# Side-chain swaps in a minibinder against a BolA family regulator

The starting design was an 84-residue helical minibinder that rested mainly on its second helix, with its first and third helices on either side. Its target was a BolA family transcriptional regulator from Rhodospirillales. All structures were computed rather than measured, and every statement about binding is a prediction drawn from a modeled interface.

Target sequence: MTMESIGNTMGMAETIDGKLRTGLSPSNLVVVDDSHHHVGHAGHREGGESHFSVTVVSEKFAGVNRVNRQRMVHELLKDELASTIHALQIKANTPGEVLLGEVISE

Starting design: MSEREVTRRALAKLRRYLRMINNGEYLSHADAISAMARLFVLIVAEDVKLGEEVYDAVMNAPDDQKKIKKALKKGIEKAIEAHA

Structure prediction before any mutation:
Amino acid sequence: MTMESIGNTMGMAETIDGKLRTGLSPSNLVVVDDSHHHVGHAGHREGGESHFSVTVVSEKFAGVNRVNRQRMVHELLKDELASTIHALQIKANTPGEVLLGEVISE
Amino acid sequence: MSEREVTRRALAKLRRYLRMINNGEYLSHADAISAMARLFVLIVAEDVKLGEEVYDAVMNAPDDQKKIKKALKKGIEKAIEAHA
Repeated sequence: MTMESIGNTMGMAETIDGKLRTGLSPSNLVVVDDSHHHVGHAGHREGGESHFSVTVVSEKFAGVNRVNRQRMVHELLKDELASTIHALQIKANTPGEVLLGEVISE
Repeated sequence: MSEREVTRRALAKLRRYLRMINNGEYLSHADAISAMARLFVLIVAEDVKLGEEVYDAVMNAPDDQKKIKKALKKGIEKAIEAHA
């Protein structure tokens, strides 16, 4: 029996935060549930509409290209992407990139 | 959940997106990001060129439906074939 999803968004952000901290040891991590900011409402999809934005800064991204940075995060969250998360937008940088302004944090 | 179940669910979502593409339906940016995430869970690392093509289309050309659909269709078909 599946649980109702009403609380999953609040619990999901915490789950994302915990898994990314464990897997990436980030120096900075911000997880935002922005389902309400993404206007693409398509009728009665409240149970499956979970949109999250992640900003993560980790030394583990050093030497890793942009596609593989996405894959690192997706692999850590693959269970959540298979069940609850619909869309996950990721900004992944090293601390050096943030300090030097090489990647714009949007 | 098991890796097999993760794969099965990701493929089911990708098959839905492939049907939308083949039917000429509009893909929202959220749908495109969703498809890309599932592809990156499933496709093998040696296809970095395809991964770059998908990433570039979805992230750097968000208003170019044709480019996004072309890249996603290619990626999804490869993922389905690889996990058949």

Along the binder's second helix, Ala37, Phe40 and Val41 lay against the target's helical surface around His74. Binder Asp31, Ser34 and Arg38 hydrogen-bonded to the loop bearing target His86, and Ile33 covered the adjoining strand. The first helix approached target Ala82, while the third met target Arg66, Val67 and Gln70. In each round, swaps were made in the binder and compared with the best design so far.

## 1. I33V

Ile33, in the binder's second helix, packed against the target strand at Ala87, Leu88 and Gln89. Shortening it to valine was expected to reduce affinity, and the swap was dropped.

Val33 only grazed Ala87 and Leu88. Elsewhere, binder Ile43 lost a backbone hydrogen bond to target Arg71, and binder Glu52 lost its salt bridge with target Arg66. Isoleucine's extra carbon probably supplied the reach needed to cover the strand.

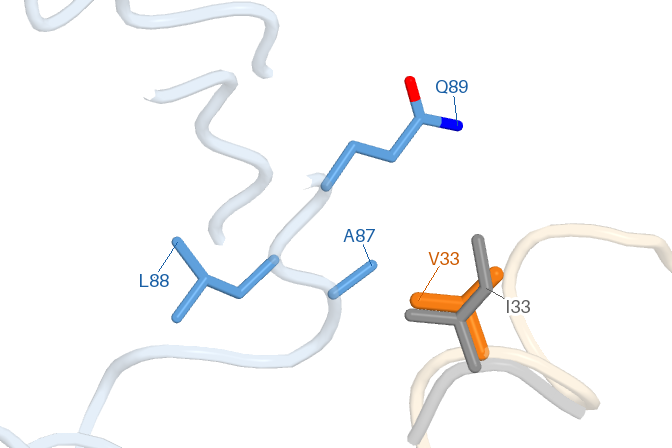
I33V beside target Ala87, Leu88 and Gln89, with the old side chain in gray, the new one in orange and the target's residues in blue. These views use one predicted model apiece and draw its polar contacts as dashes; the text counts only contacts that most of the models share.

## 2. A45K

Binder Ala45, in the loop after the second helix, made marginal contact with target Arg71. A lysine there left predicted affinity about the same and was not kept.

Lys45 was just as loosely associated with Arg71. Its flexible chain may have held the added positive charge away from the arginine.

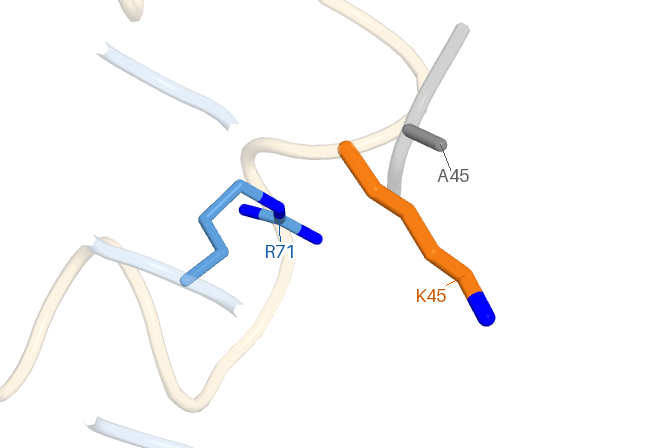
A45K near target Arg71.

## 3. R9Y+V44I

Arg9 in the binder's first helix rested on target Ala82, and Val44 in the loop brushed target Arg71. Together, the swaps to tyrosine and isoleucine were computed to be unfavorable, and both were discarded.

The variant had no reliable modeled position on the target, so its contacts could not explain the result. Neither swap could be blamed individually.

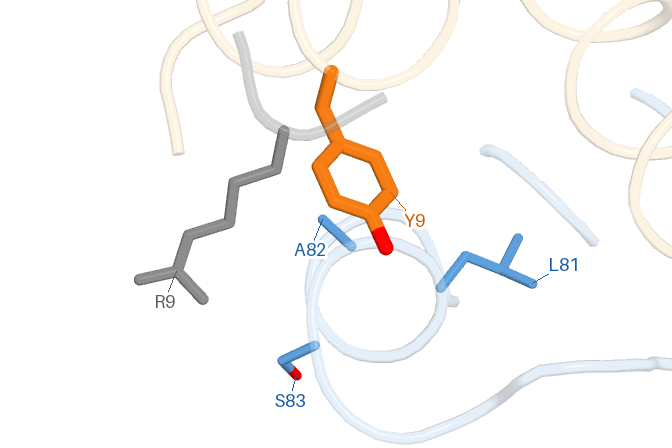
R9Y with target Leu81, Ala82 and Ser83.

## 4. F40Q

Phe40, in the binder's second helix, lay across target Val67, Gln70, Arg71 and His74, and its backbone hydrogen-bonded to Arg71. Glutamine in its place was expected to reduce affinity, so phenylalanine stayed.

The complex could no longer be modeled with confidence. A plausible inference was that this patch needed a broad nonpolar surface, which a flexible polar amide could not provide.

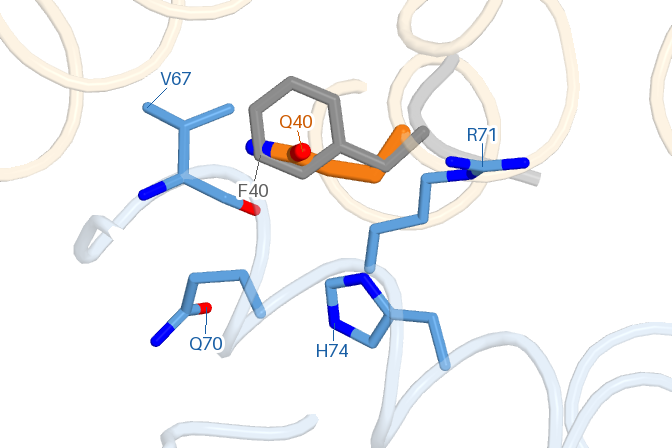
F40Q among target Val67, Gln70, Arg71 and His74.

## 5. V48A

Val48, in the binder's third helix, lightly touched target Asn65. Trimming it to alanine was computed to be unfavorable, and the starting design remained the best so far.

Ala48 had no consistent target contact. Binder Val44 gained packing on target Arg71, as did binder Met59 on target Glu106, but the backbones of binder Phe40 and Ile43 lost their hydrogen bonds to Arg71. Valine may have helped position the neighboring loop.

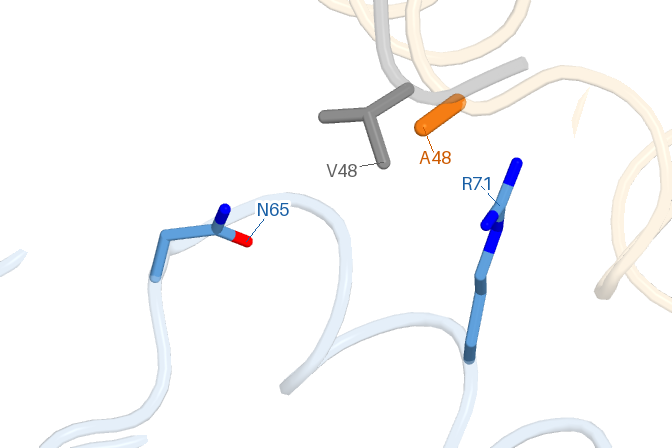
V48A with target Asn65 and Arg71.

## 6. M36I

Met36, in the binder's second helix, just reached target Gln70. The swap to isoleucine was expected to reduce affinity and was set aside.

Ile36 made no lasting contact with the target, and the salt bridge from binder Glu52 to target Arg66 disappeared. So marginal an original contact explained little, although branching near the backbone might have disturbed the packing of the binder's helices.

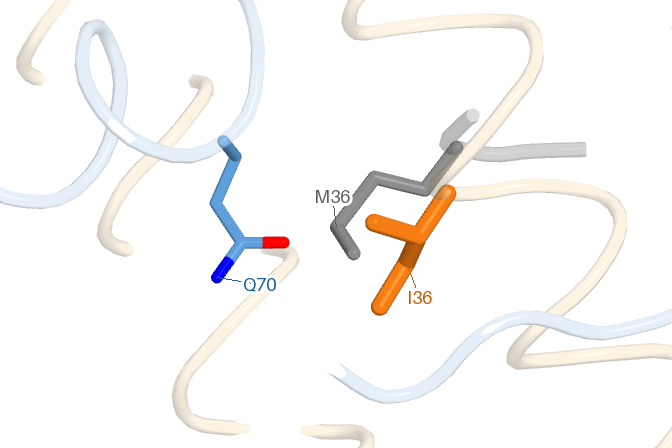
M36I near target Gln70.

## 7. V6I

Val6, in the binder's first helix, sat against target Lys78, Asp79 and Ala82. Extending it to isoleucine was expected to enhance affinity, and this variant became the best design so far.

Ile6 packed on Lys78 and Ala82. Binder Met1 also settled on Ala82 and binder Arg9 hydrogen-bonded to that residue's backbone, while binder Ile43 lost its bond to target Arg71. The larger nonpolar side chain may have seated the first helix better in this particular sequence.

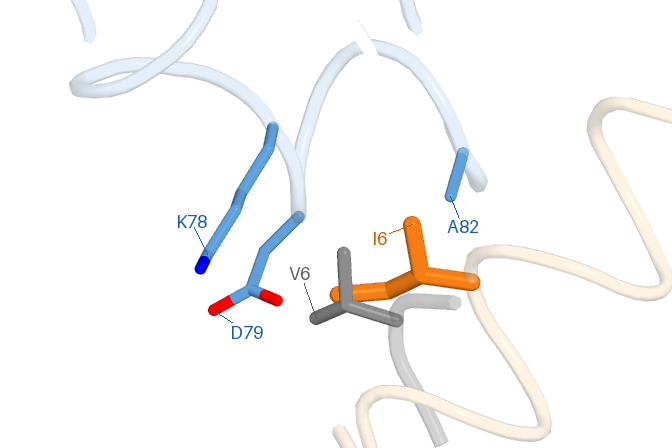
V6I against target Lys78, Asp79 and Ala82.

## 8. A10L+K49E

Neither Ala10 in the binder's first helix nor Lys49 in its third had a persistent target contact. Replacing them with leucine and glutamate was computed to be favorable, and both swaps were carried forward with Ile6.

Leu10 reached target Leu81 and Ala82, whereas Glu49 stayed off the interface. Binder Val41 gained packing on target His74 and Lys78, though binder Arg9 lost its hydrogen bond to Ala82 and Phe40 its packing on target Arg71. Covering a nonpolar patch with leucine was a plausible benefit, but it could not be separated from the charge reversal at position 49.

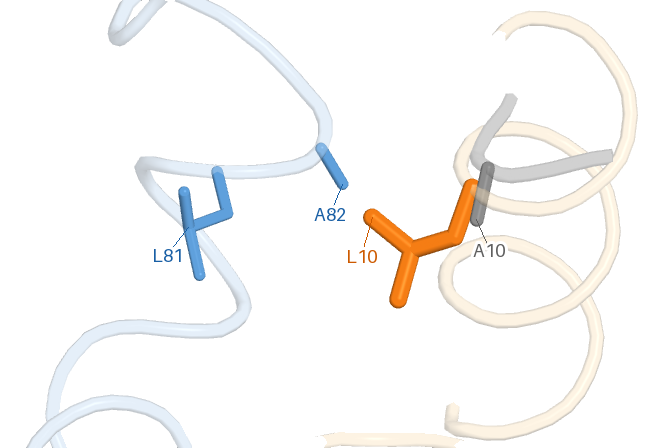
A10L facing target Leu81 and Ala82.

## 9. A37N

Ala37, midway along the binder's second helix, packed against target His74 and Leu81. With asparagine there, affinity was expected to be greatly enhanced, and the swap joined the best design so far.

Asn37 kept that packing, extended it to target Leu88, and hydrogen-bonded to both His74 and the Leu88 backbone. Binder Phe40 regained target Arg71, while Val44 withdrew from target Val67 and Arg71, and binder Glu3 came near the like-charged target Glu75. The compact amide probably filled space left by alanine while satisfying polar groups on both the target's helix and its strand.

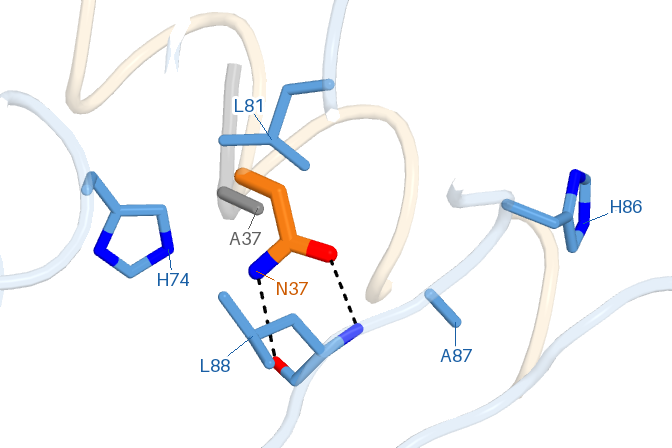
A37N among target His74, Leu81, His86, Ala87 and Leu88.

## 10. E52Q

By this stage, Glu52 in the binder's third helix packed on target Val67 without its original salt bridge. Neutralizing it to glutamine was computed to be neither favorable nor unfavorable, and glutamate was retained.

Gln52 packed on Val67 too, and binder Val44 and Val48 picked up contacts with target Arg71 and Val67, respectively. The position apparently relied on a shape that both side chains shared.

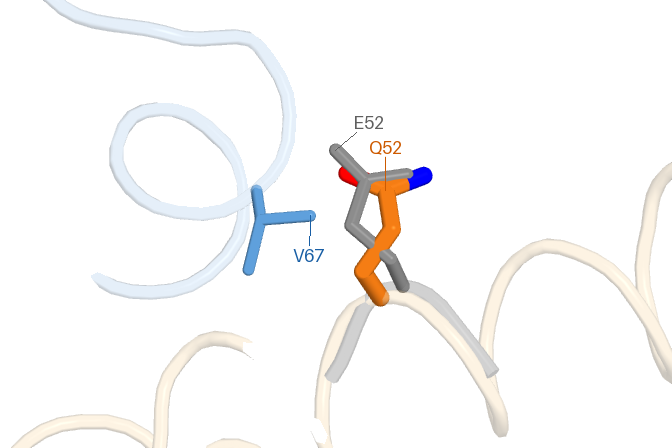
E52Q beside target Val67.

## 11. I43V

Ile43, in the binder's loop, had only a glancing contact with target Arg71. No appreciable change in affinity was expected from valine, and the swap was not adopted.

Val43 had no regular contact with the target, while binder Ala45 gained packing on Arg71 and Val48 on target Val67. Small shifts around the loop may have offset a minor loss.

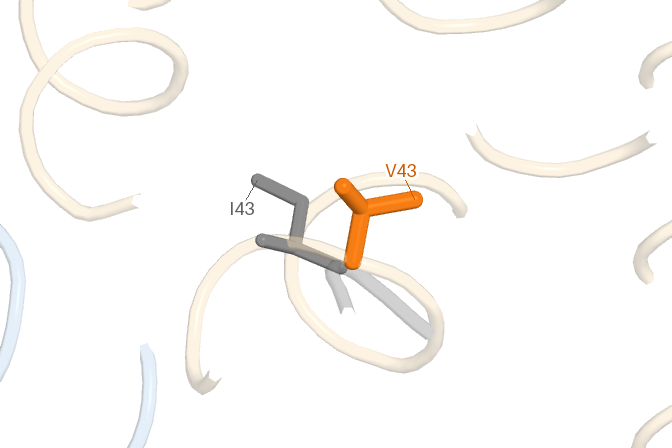
I43V, with no target residue close enough to be drawn.

## 12. L10F

Binder Leu10 covered target Leu81 and Ala82. Enlarging it to phenylalanine left expected affinity essentially unchanged, so leucine stayed.

Phe10 touched both residues and also target Lys78. Binder Arg9 recovered its hydrogen bond to the Ala82 backbone, and Val44 packed on target Val67 and Arg71, but Phe40 lost its packing on Arg71 and Val41 on Lys78. The patch seemed to accept either nonpolar side chain, with extra bulk merely redistributing contacts.

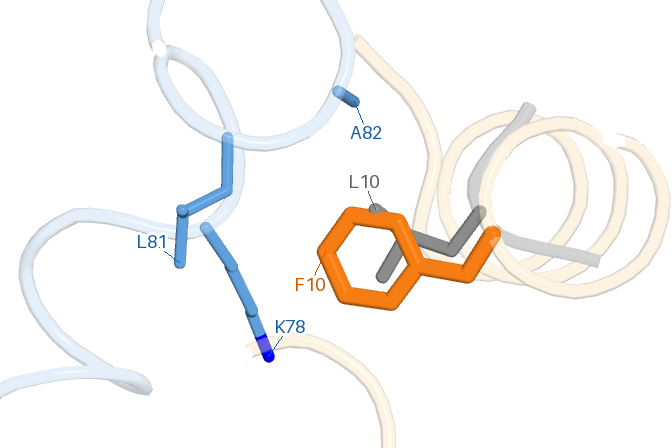
L10F against target Lys78, Leu81 and Ala82.

## 13. N37Y

Binder Asn37 hydrogen-bonded to target His74 and the Leu88 backbone, and packed against those residues and Leu81. Tyrosine was computed to be strongly unfavorable and was rejected.

No dependable binding arrangement emerged. A site that had accommodated alanine and asparagine was probably too tight for the ring, which was also unlikely to reproduce the amide's hydrogen bonds.

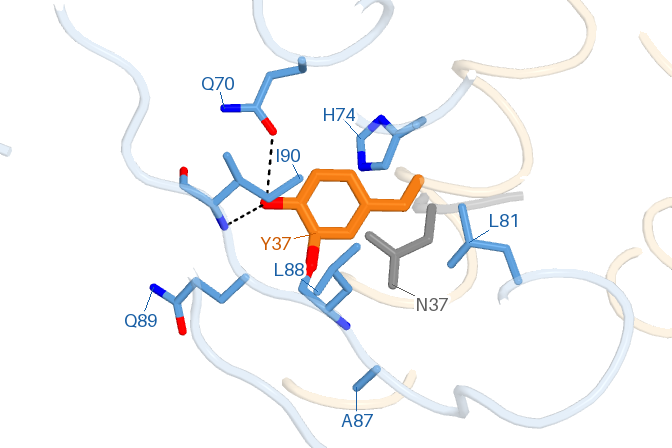
N37Y with target Gln70, His74, Leu81, Ala87, Leu88, Gln89 and Ile90.

## 14. R9W

Binder Arg9 still leaned on target Ala82. Tryptophan was expected to have little effect on affinity, and arginine was kept.

Trp9 packed on the same residue, suggesting that this position tolerated a large ring and did not need a positive charge. That cast some suspicion on V44I in round 3, but both the aromatic residue and the surrounding sequence differed.

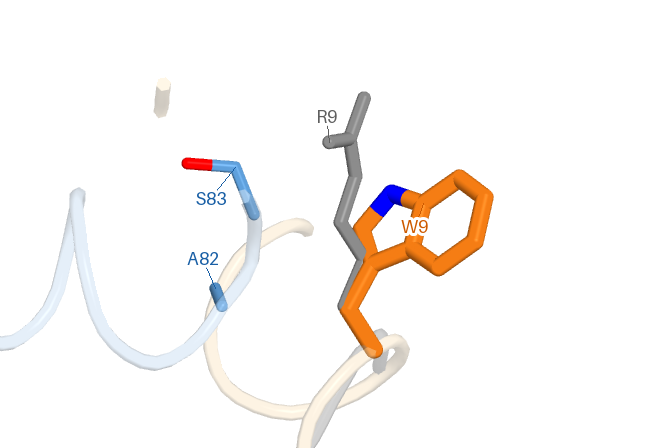
R9W near target Ala82 and Ser83.

## 15. M1H+I6V

Met1, at the binder's N-terminus, touched target Ala82, and Ile6 now packed on target Lys78, Asp79 and Ala82. Introducing histidine and restoring the original valine was computed to be roughly neutral, and neither swap was kept.

His1 skimmed target Asp79 and Ser83, while Val6 made the same contacts as isoleucine. The advantage seen in round 7 may have faded once Leu10 and Asn37 were present, or histidine may have compensated for its loss.

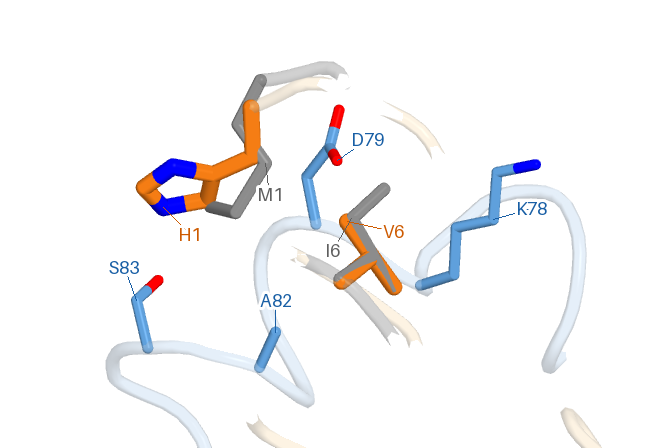
M1H+I6V with target Lys78, Asp79, Ala82 and Ser83.

## 16. D31G

Asp31, in the binder's second helix, hydrogen-bonded to target His86 but lay close to the negatively charged target Glu49. Predicted affinity held about level with glycine, and the swap was not taken up.

Gly31 had no stable contact with the target. Losing the hydrogen bond may have been balanced by relief of the charge repulsion.

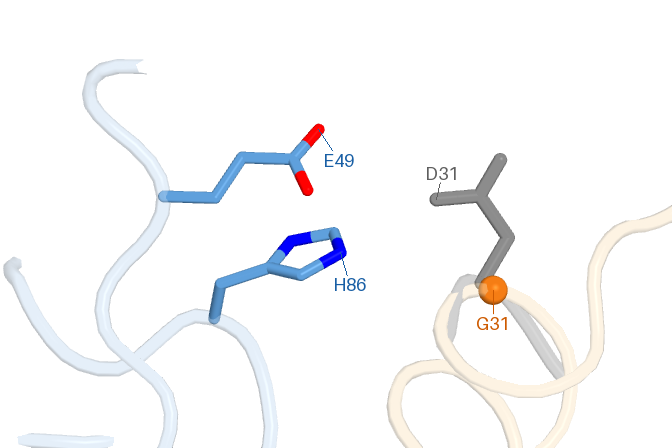
D31G beside target Glu49 and His86.

## 17. A45L

In the best design so far, the backbone of binder Ala45 hydrogen-bonded to target Arg71. The swap to leucine was computed to make little difference, and alanine remained.

Leu45 only brushed Arg71, and binder Arg38 lost its packing on target Leu81. Together with round 2, this suggested that side-chain identity mattered little at this loop position.

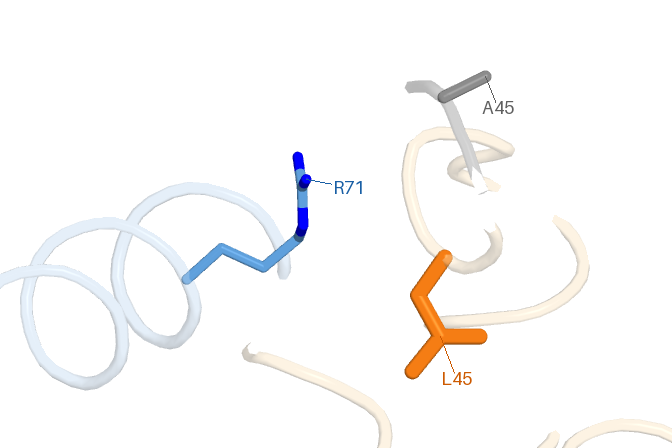
A45L near target Arg71, with the old binder laid onto the new pose.

## The final design

The best design overall came from round 9 and carried V6I+A10L+A37N+K49E. Its interface was modeled with confidence, and its affinity was expected to be greatly enhanced over the start.

Final design: MSEREITRRLLAKLRRYLRMINNGEYLSHADAISAMNRLFVLIVAEDVELGEEVYDAVMNAPDDQKKIKKALKKGIEKAIEAHA

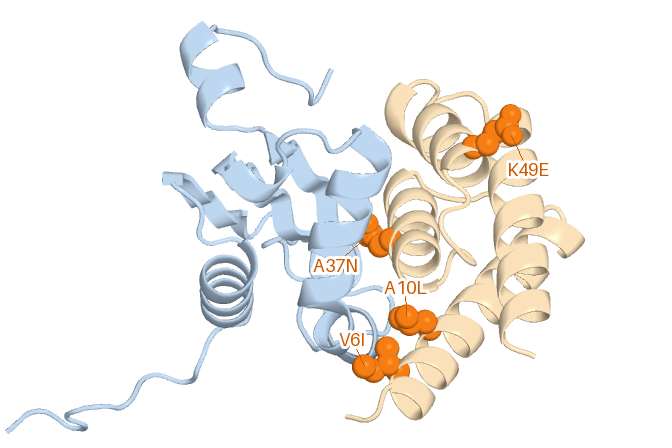
The whole final complex, with the target in pale blue, the binder in pale orange and the side chains that differ from the start as orange spheres.

## What the target wants from a binder

The predictions favored a helix laid between the target's His74 surface and its Ala87 to Gln89 strand. Its clearest requirement was at binder position 37, where a compact amide could hydrogen-bond to target His74 and the Leu88 backbone. On either side, the models preferred phenylalanine to glutamine at position 40, over target Gln70, Arg71 and His74, and isoleucine to valine at position 33, over the strand. Binder Ser34 and Arg38 bonded to the backbone around target His86, and Val41 and Tyr55 added packing, but these positions were never varied.

On the first helix, the predictions supported nonpolar cover for target Lys78, Leu81 and Ala82. Leucine or phenylalanine served at binder position 10, although leucine's benefit was never separated from K49E, and isoleucine's advantage at position 6 was clear only in the starting sequence. Positions 9, 31, 43, 45 and 52 tolerated the single swaps tried, without predicted gain.

The models argued most strongly against a bulky ring at position 37. They also disfavored a polar replacement for Phe40, shortening Ile33 or Val48, exchanging Met36 for isoleucine, and combining R9Y with V44I.